The target is an SCP-2 sterol transfer family protein from Pseudomonadota, with the sequence: MSEFIQKIVTGINGKIDGVDMSKSIALNIKDEGFIIIDDQGARAEEAEADCTISCSAKTFKGLVDGSVNPMTAVMMGKIKIGGDKMVAMNLGKIFG

The binder is a nanobody, with the starting sequence: QVQLVESGGGMVQPGGSLRLSCAASGFTFSLSNFHWVRRAPGKGPEWVSTISNIAGFTSYADSVEGRFTISRDNAKNTLYLQMNSLKPEDTALYYCAKVSTENFFTQTYYWGQGTQVTVSS

Computed backbone of the complex, before any changes:
Amino acid sequence: MSEFIQKIVTGINGKIDGVDMSKSIALNIKDEGFIIIDDQGARAEEAEADCTISCSAKTFKGLVDGSVNPMTAVMMGKIKIGGDKMVAMNLGKIFG
Amino acid sequence: QVQLVESGGGMVQPGGSLRLSCAASGFTFSLSNFHWVRRAPGKGPEWVSTISNIAGFTSYADSVEGRFTISRDNAKNTLYLQMNSLKPEDTALYYCAKVSTENFFTQTYYWGQGTQVTVSS
């Protein structure tokens, strides 16, 4: 598990309290690894989810810190969102 | 309501240092992402640095990397920018900004009024 993934998992788990994760989110971060987020929290694991978000580490950092506009990134092909896109809204609550 | 108030600007000689502060209120500081943006005279806004809520990621424009350090103090609801080895090119009005992601797809930016940094002999 990369240091990058470990930091993200730890950060998400510190902020996930009170967020409805009855629908799950999978993060596929190119060249770093996979994260699953569900009602058991975040962990470094590749798994099926209700919503899947795929992008580079650079793009993901921008999503987390708000420097990347998600709609623009989808249009430019920097982010791929699969499954139930409405579930991705829960990431906004976690990222802040 | 969201308020961001910058301070700590001033006149300084090349090679000098300044620390900017951004006092925040009206939202949960510890759950927010912050940016420093600057505007030089007659120019558009230039992104300077970012600090994230999740994982504490920091990033810097190439022009300031190695010289500037962004930090936050969640207990004081204050964002900082430590600026070292200042150059005349750093002369600008410096703004702190908060981005709100009300949902993953929508971003709203909030800005302070800025604090002036002037680097000259």

The site is mostly helical. The nanobody's CDR1 and CDR2 lie against target residues from F4 to K15, with further contacts around V64, D65 and F95. Its CDR3 meets the target loop from G66 to N69 and a hydrophobic patch that includes P70, M71, I81, A88 and M89. Numbering is sequential along each chain and follows no antibody scheme. All structures and effects here are computed rather than measured, each effect reflecting how a predictive model rates the interface. Each trial edits the working design, the best nanobody so far, and is compared with it.

The first trial changes L to D at position 31 in CDR1 and N to H at position 53 in CDR2. Both original residues rest against target K15, and N53 also hydrogen bonds to the backbone of target F95. The predicted effect is neutral, and neither edit is kept. D31 forms a salt bridge with K15, and H53 adds a bond to the target's I94 backbone, while binder H35 loses its bond to the target's D65 backbone. Gains and losses may cancel.

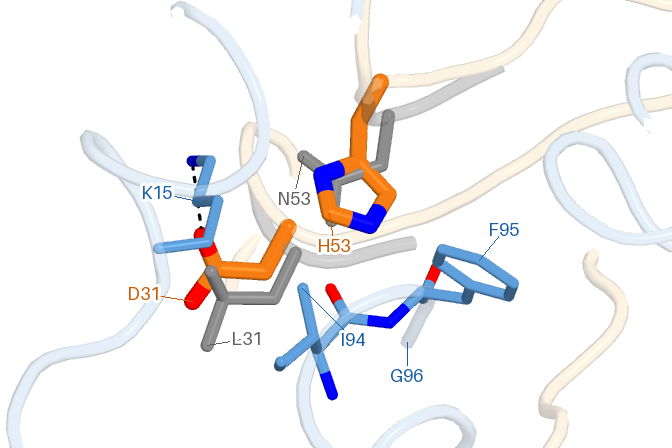
The edits L to D at 31 and N to H at 53 near target K15, I94 and F95, with old side chains gray, new ones orange and target residues blue. These views use one predicted model apiece and draw its polar contacts as dashes; the text counts only contacts that most of the models share.

The second trial combines T to Y at position 50 in CDR2 with F to W at position 104 in CDR3. T50 touches target D65, while F104 sits among target I53, L63, P70, A88, L91 and F95. The pair is predicted to destabilize the complex, and no reliable binding geometry emerges. Both side chains grow, so crowding is plausible at either position.

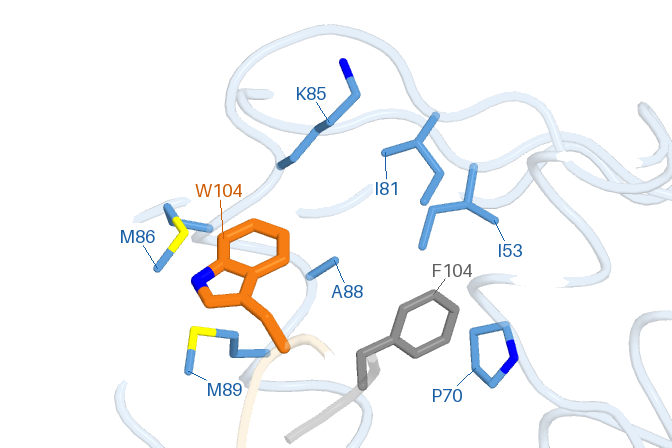
F to W at 104, overlaid on the working design's pose near target I53, P70 and A88.

The third trial changes F to H at position 105, where the CDR3 phenyl ring contacts target M71, I81, A88 and M89. The predicted effect is negative. The variant cannot be placed with confidence, but the smaller, more polar imidazole is probably a poorer partner for these nonpolar side chains.

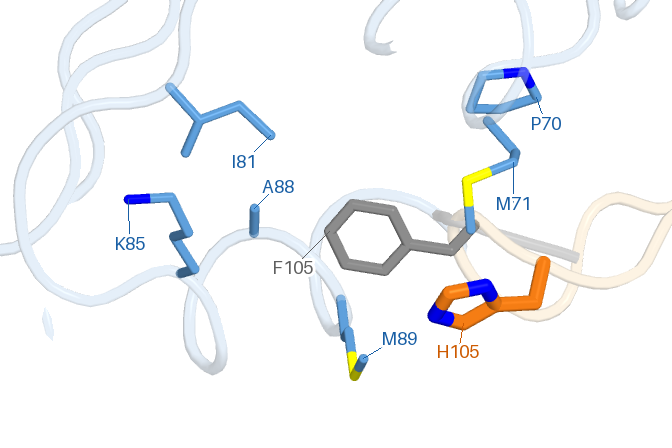
F to H at 105, beside target M71, I81, A88 and M89.

The fourth trial changes F to Y at position 105, starting from the same four hydrophobic contacts. This edit is predicted to stabilize the complex and enters the working design. Y105 retains those contacts and adds a hydrogen bond to the backbone of target K85. Tyrosine probably suits the position because, unlike histidine, it preserves the six-membered ring and carries its polar group at the tip.

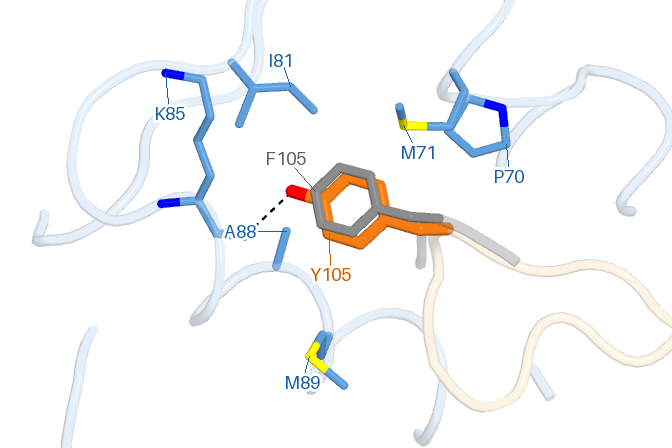
F to Y at 105, beside target M71, I81, K85 and M89.

The fifth trial changes I to M at position 54 in CDR2. The isoleucine nestles among target G11, K15, V64, I94 and F95. A large negative effect is predicted, and the variant's placement is uncertain. As both residues are hydrophobic, shape is the likelier issue: a compact, branched side chain may fit where a longer, flexible one does not.

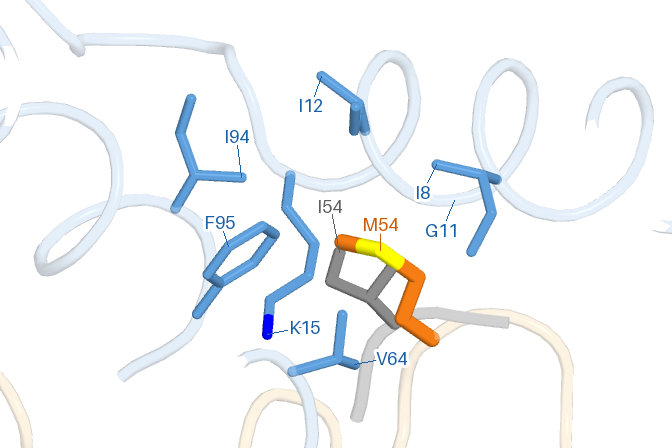
I to M at 54, among target G11, K15, V64, I94 and F95.

In the sixth trial, the edit is F to D at position 104, whose ring lies against target I53, L63, P70, A88, L91 and F95. It is predicted to destabilize the complex strongly. No dependable contacts can be assigned, but aspartate would give up the ring's packing and put a charge in nonpolar surroundings, with little to replace its lost water.

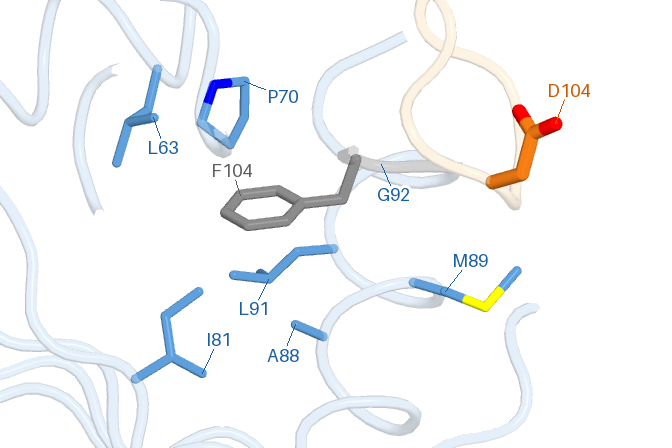
F to D at 104, overlaid on the working design's pose near target L63, P70 and L91.

The seventh trial pairs L to D at position 31 with S to G at position 59 in CDR2. L31 leans on target K15, and S59 only grazes target D65. The predicted effect is positive, and both edits are carried forward. D31 makes a salt bridge with K15, G59 has no persistent target contact, and binder F57 gains contact with target V64. Charge pairing is an attractive explanation, although neither edit is tested alone.

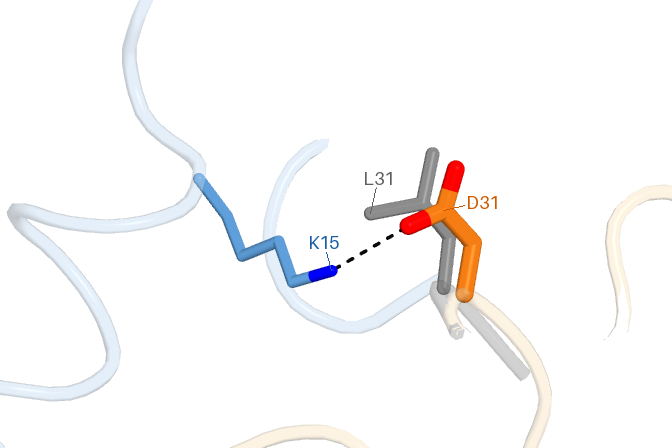
L to D at 31, next to target K15.

The eighth trial makes two CDR3 edits, T to Q at position 101 and F to I at position 104. T101 hydrogen bonds to the backbone of target G96 through both its side chain and its main chain, while F104 now contacts target I53, P70, A88, G92 and F95. The predicted effect is strongly negative, with no trustworthy model of the complex. Isoleucine may underfill the ring's space, or glutamine may be too long to reproduce threonine's bond.

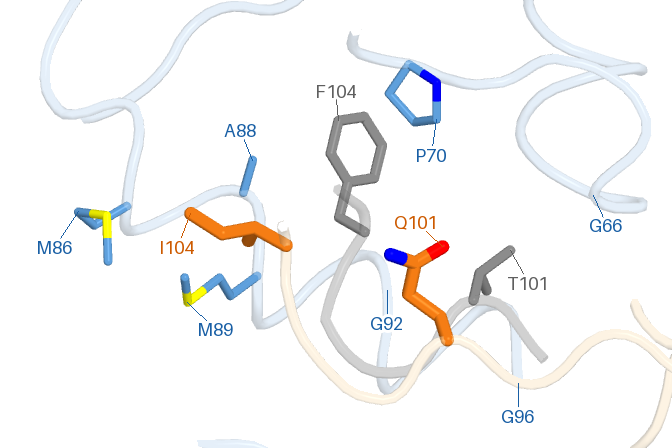
T to Q at 101 and F to I at 104, overlaid on the working design's pose near target P70, A88 and G96.

The ninth trial changes N to V at position 33 in CDR1. The asparagine touches target D65 and hydrogen bonds to the target backbone at F95 and G96. Valine is predicted to destabilize the complex greatly. Its contacts are uncertain, but its side chain cannot form hydrogen bonds, which suggests that the amide is an important anchor.

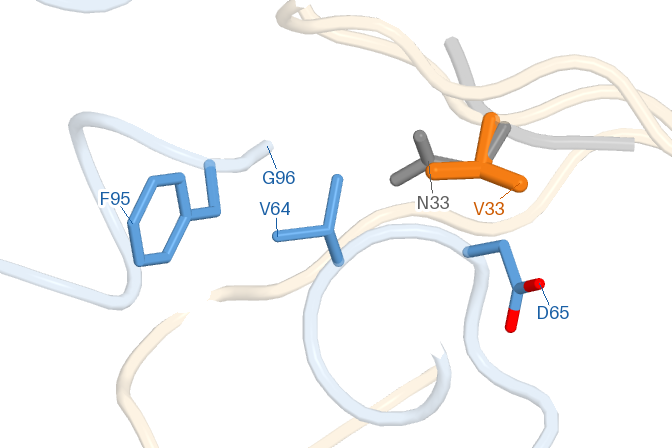
N to V at 33, with target V64, D65, F95 and G96.

The tenth trial takes N to H at position 53 alone. In the working design, N53 hydrogen bonds to target K15 and to the backbone of target F95. The predicted effect is negative. H53 rests against both and bonds to the target backbone at I94 and F95, but the bond to K15 disappears, as do those from binder N33 to target G96 and binder H35 to target D65. The ring may disturb its neighbours, a cost that could have offset a benefit from D31 in the first trial.

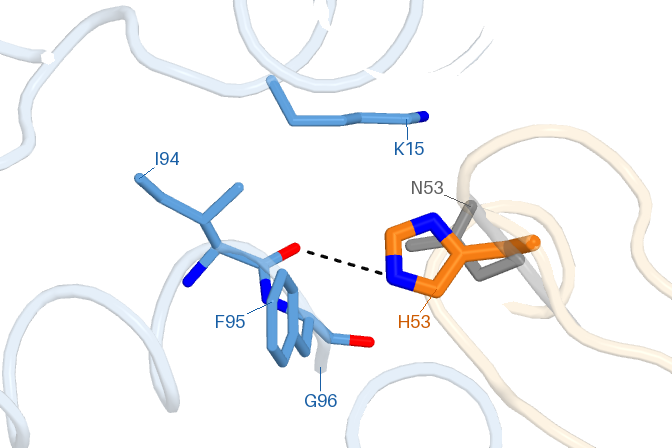
N to H at 53, with target K15, I94, F95 and G96.

The eleventh trial changes S to Q at position 100, a CDR3 residue in marginal contact with target G96. The edit is predicted to destabilize the complex strongly. Q100 itself remains at the margin. Elsewhere, binder Q107 gains contact with target G66, but binder N33, F104 and Y105 lose interactions with target G96, G92 and K85, respectively. The larger side chain may therefore act indirectly, by shifting the loop.

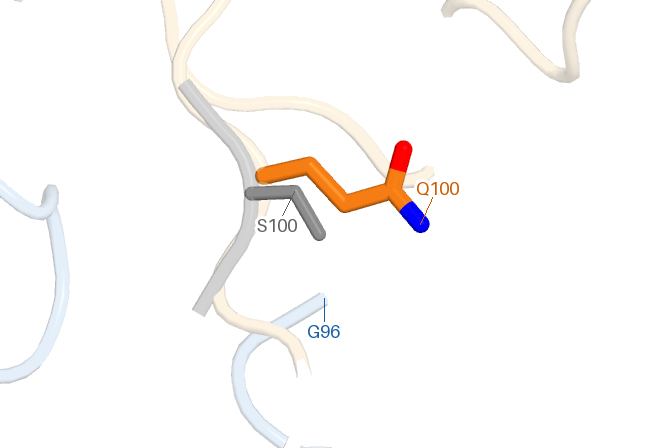
S to Q at 100, next to target G96.

The twelfth trial combines F to Q at position 57 in CDR2 with E to D at position 102 in CDR3. F57 covers target F4, I8, K61 and V64, whereas E102 only brushes target G92 and K93. A large negative effect is predicted, and the binding mode is unresolved. Loss of aromatic packing is a plausible cause, but the shorter acid may also contribute.

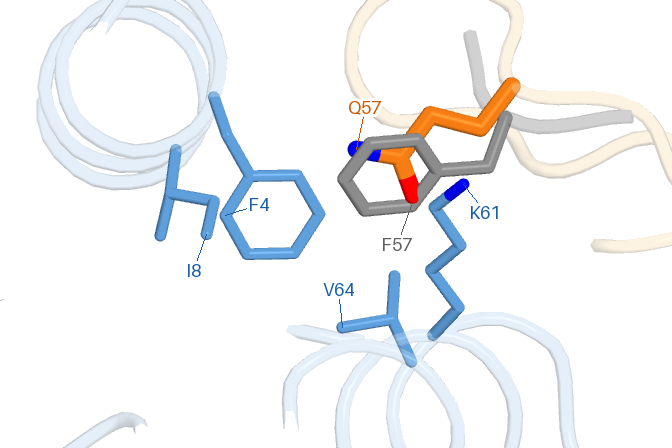
F to Q at 57, overlaid on the working design's pose near target F4, I8, K61 and V64.

The thirteenth trial changes N to D at position 103 in CDR3, where the asparagine scarcely reaches target M89. The predicted effect is strongly negative, and the nanobody has no well-defined placement. So light a contact does not explain the result. The two residues are similar in shape, so the new charge or altered bonding within the loop may be responsible.

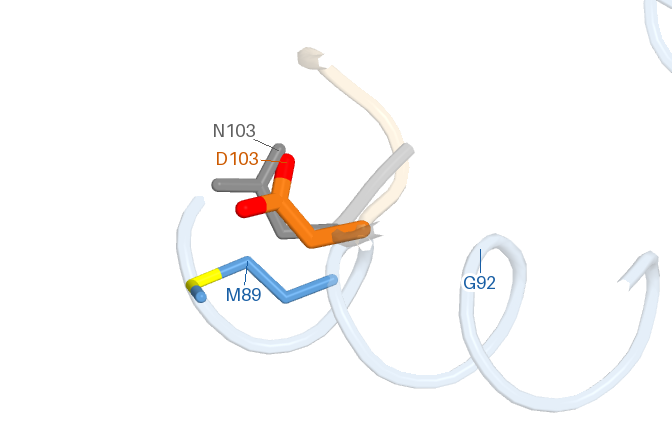
N to D at 103, near target M89 and G92.

The fourteenth trial changes Q to R at position 107 in CDR3. The glutamine hydrogen bonds to the target backbone at G66 and V68, and both touches and bonds to target N69. Arginine is predicted to stabilize the complex and joins the working design. R107 keeps both backbone bonds, adds another to target L63, and lies against target G66 and P70. The N69 contacts are lost, as is that between binder F57 and target V64. Arginine's reach and multiple donors probably suit this cluster of backbone carbonyls at the end of a helix.

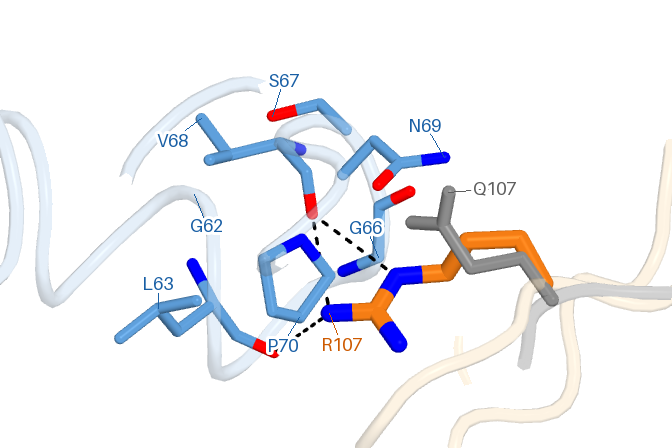
Q to R at 107, with target L63, G66, V68, N69 and P70.

The fifteenth trial pairs T to Y at position 101 with R to L at position 107. Both residues bond to target backbone, T101 at G92 and G96, and R107 at L63, G66 and V68. Together the edits have a strongly negative predicted effect. Y101 keeps the main-chain bond to G96, bonds to the L63 backbone and touches target P70, G92, F95 and G96, while L107 merely rests on G66 and P70. Binder N53 also loses its bond to target K15, and binder Y105 its contact with target A88. The added packing apparently cannot repay these losses, though the cost cannot be assigned to one edit.

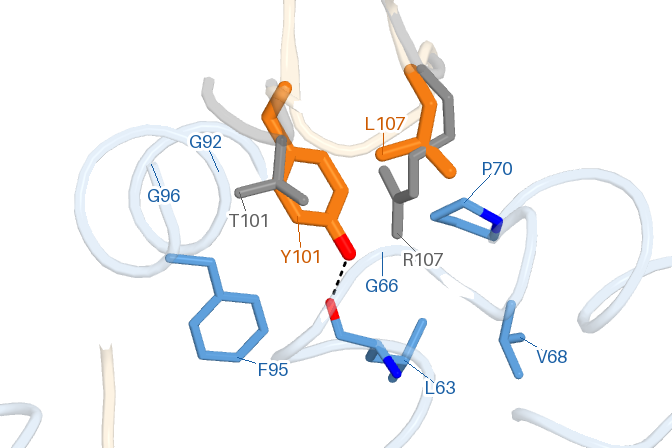
T to Y at 101 and R to L at 107, with target L63, G66, P70, G92 and G96.

The sixteenth trial changes S to R at position 30 in CDR1 and R to I at position 107. The S30 backbone bonds to target K15, and R107 to the target backbone at L63, G66 and V68. The combination is predicted to destabilize the complex greatly and yields no reliable structure. Isoleucine, like leucine, lacks side-chain donors, and an arginine near K15 could add charge repulsion.

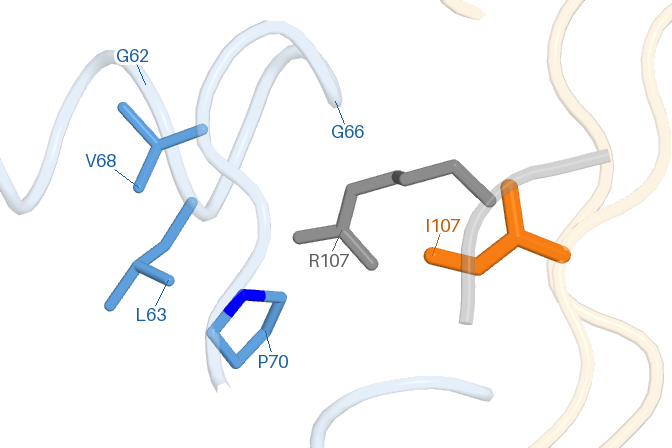
R to I at 107, overlaid on the working design's pose near target L63, G66, V68 and P70.

The best design overall is the working design from the fourteenth trial. It carries L to D at position 31, S to G at position 59, F to Y at position 105 and Q to R at position 107. Together these edits are predicted to stabilize the complex greatly relative to the start, and the interface is modelled with confidence.

Its sequence is: QVQLVESGGGMVQPGGSLRLSCAASGFTFSDSNFHWVRRAPGKGPEWVSTISNIAGFTGYADSVEGRFTISRDNAKNTLYLQMNSLKPEDTALYYCAKVSTENFYTRTYYWGQGTQVTVSS

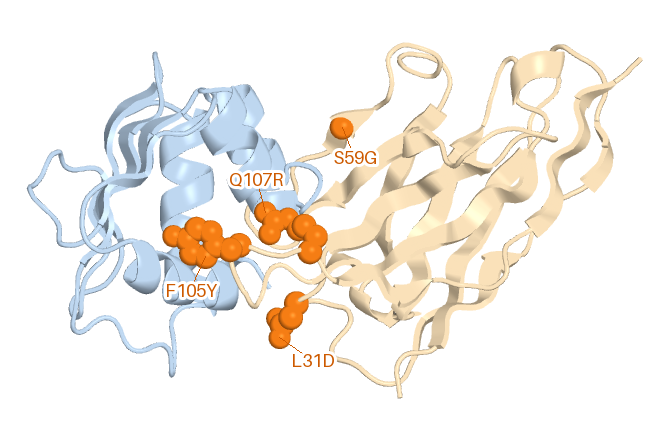
The whole final complex, with the target pale blue, the binder pale orange and side chains that differ from the start as orange spheres.

Against this target, the predictions favor closely fitted hydrophobic side chains flanked by hydrogen bond donors that reach exposed target backbone. In the binder, the hydrophobic contacts come from phenylalanine at 104, tyrosine at 105, branched isoleucine at 54 and, on the evidence of a paired edit, phenylalanine at 57. The backbone bonds are best served by asparagines at 33 and 53, arginine at 107 and probably threonine at 101. Aspartate at 31, facing target K15, is favored in combination with glycine at 59. The predictions disfavor charge at 104, a smaller polar ring at 105, methionine at 54, histidine at 53, and aliphatic replacements for the donors at 33 and probably 107. They also favor retaining serine at 100 and asparagine at 103, where added bulk and negative charge, respectively, appear costly despite little direct contact with the target.